Side-chain changes in a minibinder against a DUF4111 domain-containing protein

The site on this DUF4111 domain-containing protein asks a binder to cover a largely nonpolar helical surface while also satisfying charged side chains and exposed backbone groups. Burying the nonpolar surface is favorable, but burying the polar groups without partners is costly. All structures and binding effects described here are model predictions, and experiments might show otherwise.

Target sequence: MVLFGQKVEWGVLGISRLYYTMYEMDIVSKYEAGKYVLEGVPPDFEKILKEALRIRKGESKSYYSSPFKRRKDTLSFMWYMIPQFND

Starting binder, 80 residues: DDDDDDDDFEEALEELEEILESIDDDDAGVALFFALQKLLDTAPYNDKNKKRVQKYFSEVLKYIKNNPSDFFLRPLLALL

Backbone model:
């Protein structure tokens, strides 16, 4: 069900904000958390983070032509982020 | 004064506490993730409320460390 942009934004920015808040001990917006995480991720995840930030801003031009590729990248990012919480 | 923000924040805290008491339920991780987002969306930015929110983050991290990341991933995948 990640074919819908709102679920992409929710998953990507939601987990990013949880990460930021738990380790920086501060409350920030989803947008600010996404920008913070974007600076620290492997290059493979930059596109999906920028896409989530684009959706959050309401910009019209998607970084993706395929909603199925976007779904795959969303899941891959979430798989990447979860082990980061164990550290 | 307007009670909307305070009511929503207090409600989010109560929901979080209930979820933490039932953390073994199959859908608890999805409920936890959603409740944390609501809590962070509604928290007034002052030192008292930041400390109240931060208090629950220790419990959340404890569950993550004691229950591998499958806990967050499985509930999030149920939404995806």
């Amino acid at each position: 069900m990640v074919l819908f942009g709102q679920k992409v934004e929710w998953g990507v920015l939601g987990i990013s904000r949880l990460y930021y808040t738990m380790y920086e001990m501060d409350i920030v917006s989803k947008y600010e958390a996404g920008k913070y995480v974007l600076e620290g991720v492997p290059p493979d995840f930059e596109k999906i983070l920028k896409e989530a930030l684009r959706i959050r801003k309401g910009e019209s031009k998607s970084y993706y032509s395929s909603p199925f590729k976007r779904r795959k990248d969303t899941l891959s990012f979430m798989w990447y982020m979860i082990p980061q919480f164990n550290d | 004064d307007d009670d909307d923000d305070d009511d929503d924040f207090e409600e989010a805290l109560e929901e979080l506490e209930e979820i933490l008491e039932s953390i073994d339920d199959d859908d608890a991780g999805v409920a936890l993730f959603f409740a944390l987002q609501k809590l962070l969306d509604t928290a007034p930015y002052n030192d008292k409320n930041k400390k109240r929110v931060q208090k629950y983050f220790s419990e959340v991290l404890k569950y993550i460390k004691n229950n591998p990341s499958d806990f967050f991933l499985r509930p999030l995948l149920a939404l995806l």

Target residues are marked as such, and all others belong to the binder. Initially, binder helix 2 lies against target W10, G14, R17 and L18, helix 3 against target T21, M22 and the M25–I27 loop, and helix 4 against target M78, W79 and I82. Each mutant is made from and compared with the template, the best design so far.

1. The mutant F33V/L73V/L79E/L80I alters four nonpolar residues. F33 rests on target W10, G14, I15 and L18, L73 on target W79 and I82, L79 on target W10, and L80 on target V2, L75 and M78. The set is predicted to be affinity-reducing. No reliable binding arrangement emerges. Smaller side chains at 33 and 73 may leave hydrophobic surface uncovered, though no single change can be blamed.

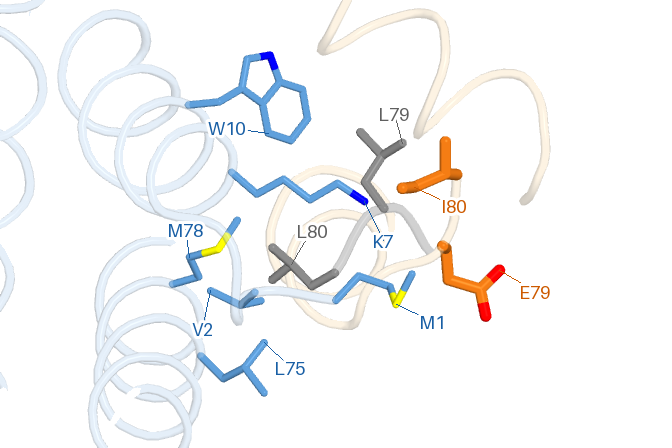
L80I and L79E, laid onto the earlier pose near target V2, W10, L75 and M78, with old side chains gray, new ones orange and target residues blue. Dashes in these pictures mark polar contacts in a single prediction; the discussion ignores those that don't recur across predictions.

2. In F33Y/V53A/Q54L/L79Q, F33 and L79 start with the contacts just described, V53 touches target I27, and Q54 lies against target M25 and hydrogen-bonds to its backbone. Predicted binding surpasses that of the template, and this mutant replaces it. Y33 keeps aromatic packing and adds a hydrogen bond to the backbone of target W10. L54 spreads across target M25, D26 and I27, while A53 and Q79 only graze the target. The added hydroxyl and broader loop coverage plausibly outweigh the lost contacts.

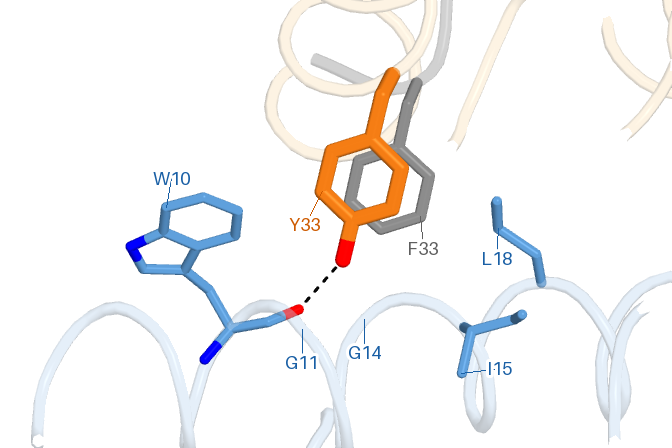
F33Y beside target W10, G14, I15 and L18.

3. L36W/L77G changes the leucines that contact target L18 and L75, respectively. This mutant is predicted to bind less avidly than the template. W36 still meets only target L18, so its bulk buys no new partner, and G77 barely reaches the target. Glycine probably costs both packing and helix stability.

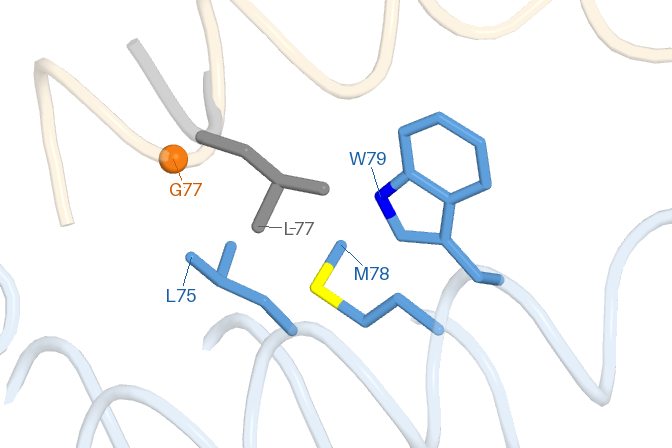
L77G near target L75, M78 and W79.

4. A43G/P68F/L77I/Q79M involves light contacts from A43 to target I27 and Q79 to target K7, and firmer ones from P68 to target I82 and L77 to target L75. Computed affinity decreases relative to the template. F68 additionally reaches target F85, but G43 and I77 have no lasting contact and M79 remains marginal. Both K50 and L54 also lose some packing on the target loop, and these losses may outweigh the aromatic gain.

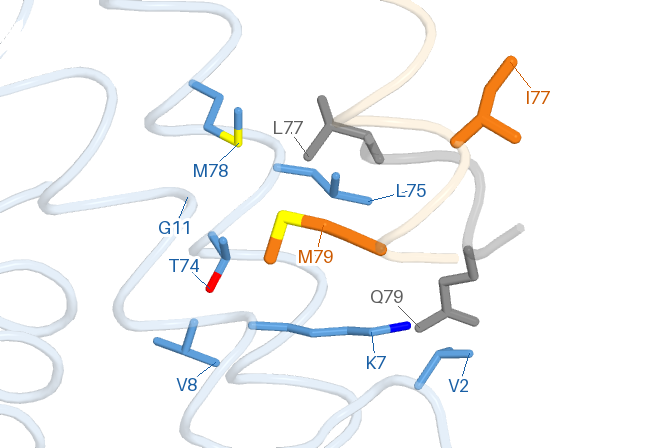
Q79M and L77I near target V2, K7, L75 and M78.

5. F34H/L36F replaces the residues lying on target W10 and L18, respectively. The modelled complex is likely looser than with the template. Both new rings keep the same partners, while L73 loses target I82. The contacts explain little, although histidine may be a poorer hydrophobic partner for tryptophan.

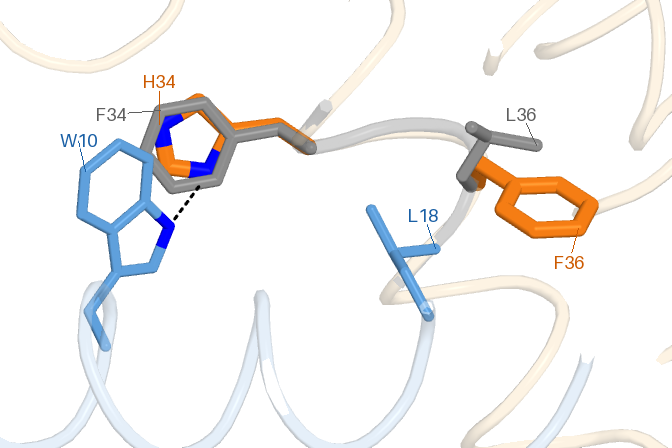
F34H and L36F with target W10 and L18.

6. In L40Y/D41N/K50A/I64S, the original L40 lies on target R17 and I27, and I64 brushes target F85. D41 forms a salt bridge with target R17, and K50 forms one with target D26 while touching target I27. With these changes, predicted binding weakens greatly. The model cannot place the binder with confidence. Removing both salt bridges is a plausible cause, as is crowding by tyrosine.

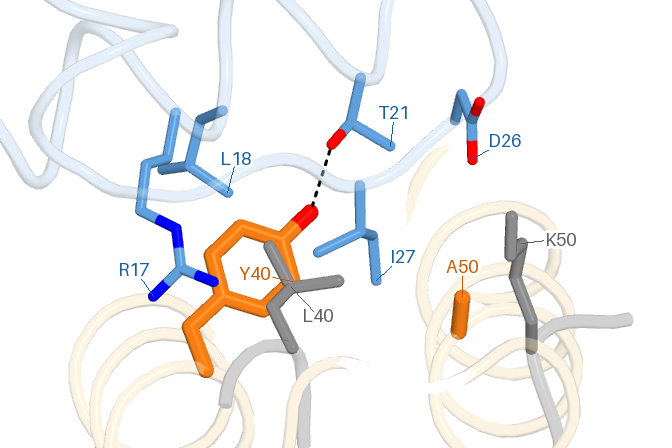
L40Y and K50A near target R17, D26 and I27.

7. P44D/S58A/K65A/L76M changes P44, which sits on target I27, and three residues with faint contacts: S58 to target M25, K65 to target F85 and N86, and L76 to target W10 and M78. The predicted effect is strongly affinity-reducing. The binder shifts, with A65 on target F85 and M76 on target W10, while D44 and A58 make no stable contact. A carboxylate may be ill suited to the nonpolar loop surface that proline covered.

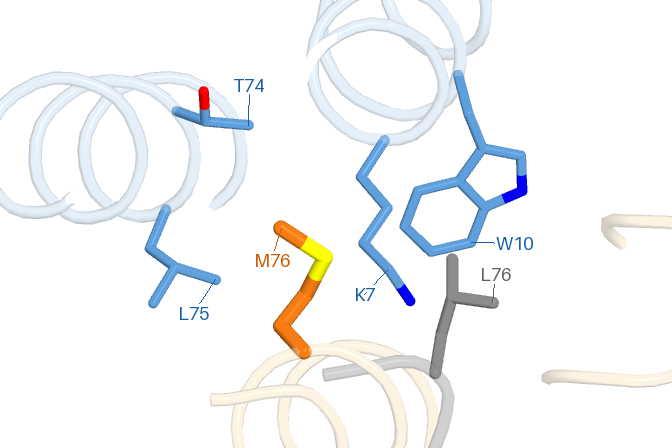
L76M near target K7, W10 and L75, with the old binder laid onto the new pose.

8. L36A/Q37R changes L36, on target L18, and Q37, which hydrogen-bonds to target R17 and the backbone of target G14. Modelled binding trails that of the template. A36 scarcely reaches target L18. R37 bonds instead to the backbone of target W10, a contact Y33 loses, and brings its positive charge close to target K30. Repulsion and thinner packing could both contribute.

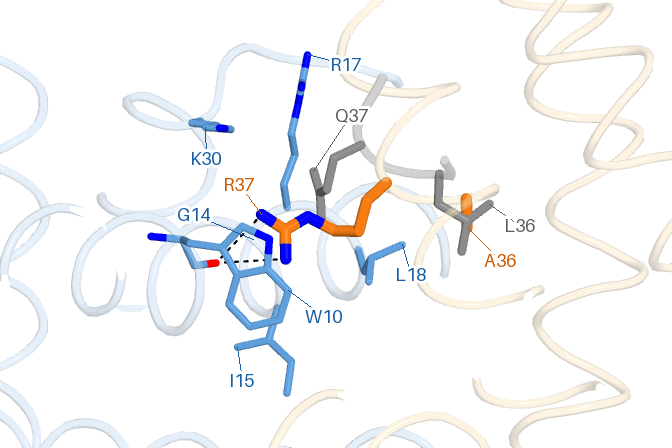
Q37R and L36A among target W10, R17, L18 and K30.

9. Q37N/Q79H shortens the amide that bonds to target G14 and R17 and replaces the glutamine grazing target K7. The mutant is expected to bind about as avidly as the template, which is retained. N37 keeps the bonds to target R17 but loses target G14. H79 settles on target W10, and Y33 gains contacts with target G11 and I15. A shorter amide seems tolerable here, perhaps because these gains compensate.

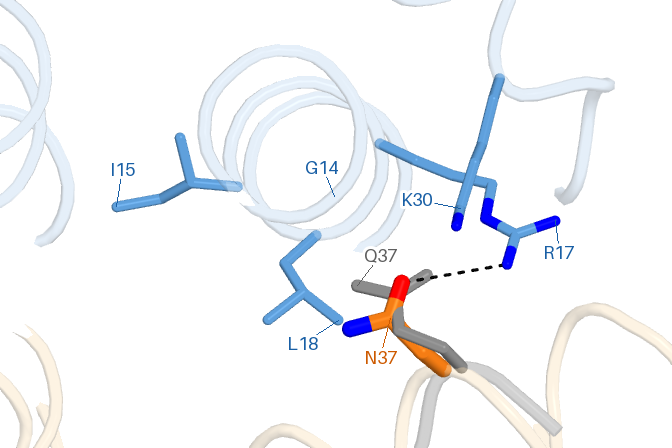
Q37N beside target G14, R17 and K30.

10. L54N/S58F alters L54, which covers target M25 through I27, and S58, at the edge of target M25. Predicted affinity falls sharply relative to the template. No dependable pose is found. Asparagine would offer the loop less nonpolar surface, and phenylalanine may not fit where serine did.

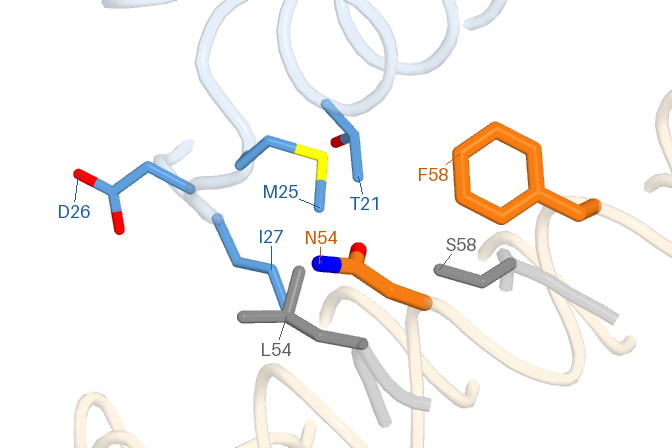
L54N and S58F near target M25, D26 and I27.

11. L36S/K50I/L76F/L77I replaces L36 on target L18, K50 on target D26 and I27, L76 near target W10 and M78, and L77 on target L75. The computed complex is likely looser than the template's. F76 packs against target W10, G11 and M78, but S36 barely contacts target L18 and I77 loses its partner. I50 keeps target I27 without the salt bridge. The ring's extra packing apparently cannot repay these losses.

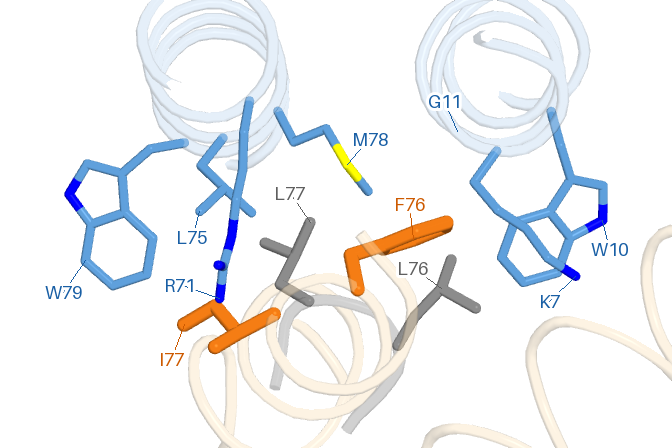
L76F and L77I near target W10, G11, L75 and M78.

12. Q37W/D41Y puts aromatics in place of two polar partners of target R17, the first of which also bonds to target G14. With this pair, modelled binding weakens markedly. The binder's position becomes uncertain. Large rings may crowd the target helix while depriving the arginine of its amide and carboxylate partners.

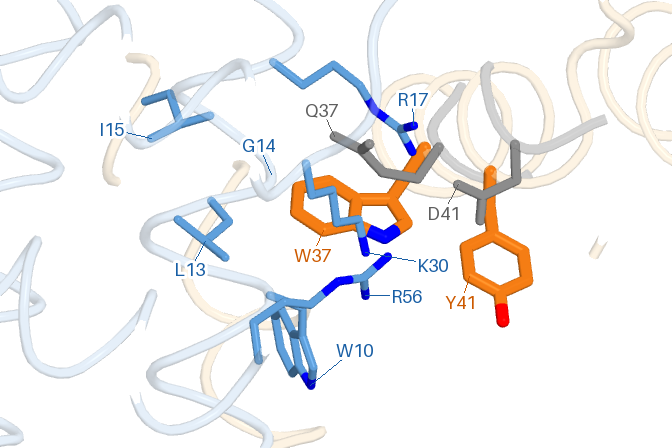
Q37W and D41Y, laid onto the earlier pose near target G14, R17 and K30.

13. Q37V/K50V changes the amide bonded to target G14 and R17 and the lysine paired with target D26. The pair is predicted to be strongly affinity-reducing. Again, no credible pose results. Valine supplies neither side-chain hydrogen bonds nor charge, so polar anchoring is probably lost on two helices at once.

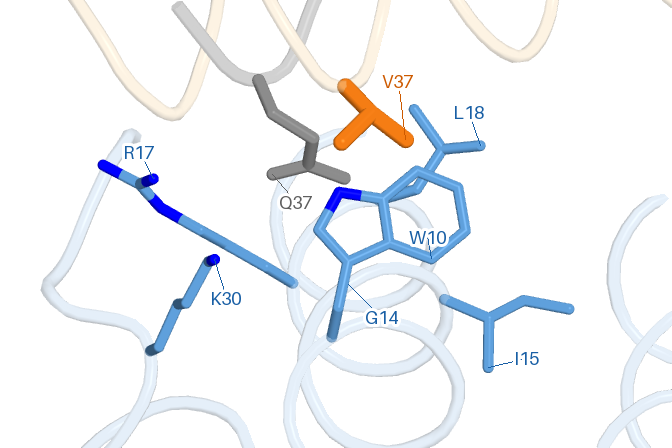
Q37V near target G14, R17 and L18.

14. P44V/K65R changes P44, on target I27, and K65, which skims target F85 and N86. Predicted binding far surpasses that of the template, and this mutant becomes the new template. V44 packs against target V28, and R65 hydrogen-bonds to the backbone of target F85. K50 also gains a bond to the backbone of target I27, while Q37 reaches target L18 and S69 target I82. Valine may let helix 2 settle against the loop while arginine's long reach secures the opposite edge, but their contributions cannot be separated.

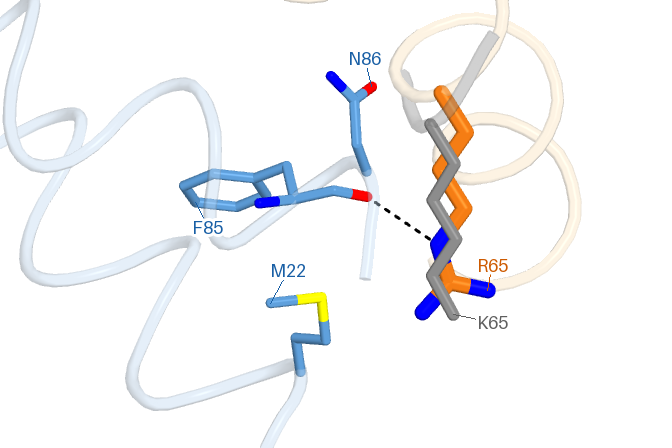
K65R near target M22, F85 and N86.

15. Q37N/L73G alters Q37, now contacting target G14, R17 and L18, and L73, which rests on target M78, W79 and I82. The mutant is predicted to bind less avidly than the template. N37 retains only part of the hydrogen bonding, G73 makes no persistent contact, and S69 loses target W79 and I82. Since Q37N was tolerated in mutant 9, L73G is the likelier cause, although the accompanying changes differ.

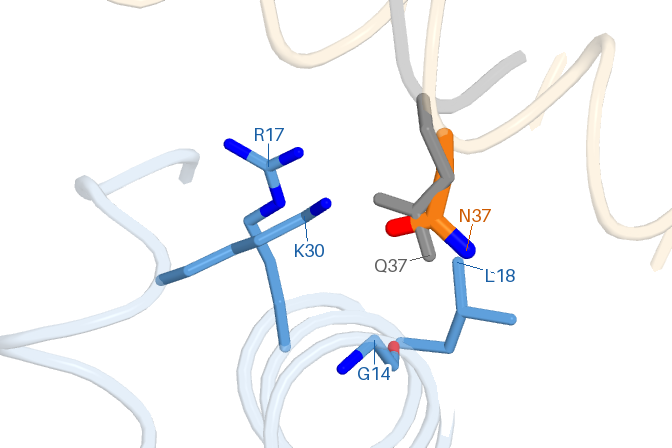
Q37N with target G14, R17, L18 and K30.

16. L40M/F57M replaces L40, on target R17 and I27, and F57, on target L18, T21 and M22. Expected affinity decreases relative to the template. M40 adds target L18, whereas M57 keeps target T21 but trades target L18 and M22 for I27. Flexible methionine may fill this hydrophobic patch less well than a rigid ring.

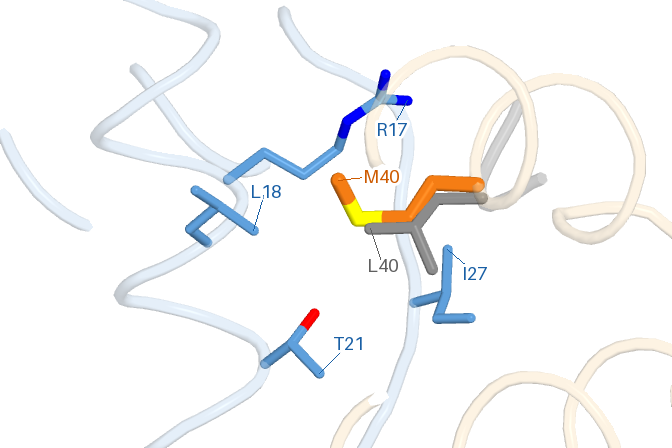
L40M among target R17, L18, T21 and I27.

The best design is mutant 14, which carries F33Y, P44V, V53A, Q54L, K65R and L79Q. It has a confidently modelled interface and is predicted to bind far better than the starting design.

Final sequence: DDDDDDDDFEEALEELEEILESIDDDDAGVALYFALQKLLDTAVYNDKNKKRALKYFSEVLKYIRNNPSDFFLRPLLAQL

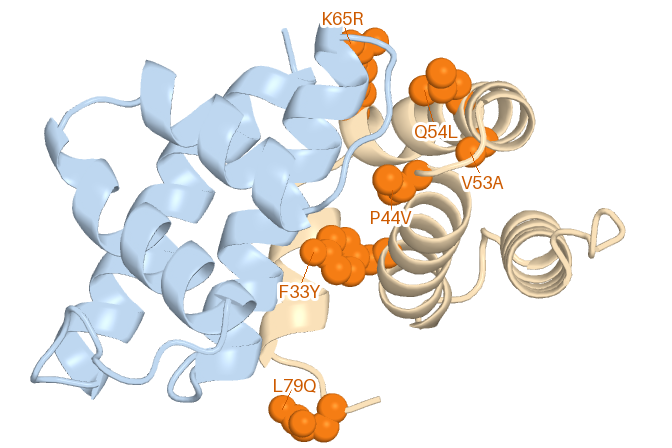
The final complex, with the target pale blue, the binder pale orange and side chains that differ from the start as orange spheres.

The predictions favor a hydrophobic center held by specific polar contacts, though every mutant combines changes and so preferences at single positions are inferred. Packing is best served by aromatics at 34 and 57 against target W10 and the L18–M22 patch, and leucines at 36 and 40 on target L18 and I27. V44 and L54 cover the target loop, while L73 and the untested F72 cover target M78 and I82. The favored polar groups are a tyrosine at 33 for the backbone of target W10, an amide at 37 and an acid at 41 for target R17, a lysine at 50 for target D26, and an arginine at 65 for the backbone of target F85. Position 79 appears more permissive. The predictions argue against making these polar anchors nonpolar, resizing L36, shrinking L73, replacing L77 with glycine or isoleucine, and placing an acid at 44 or a positive charge near target K30.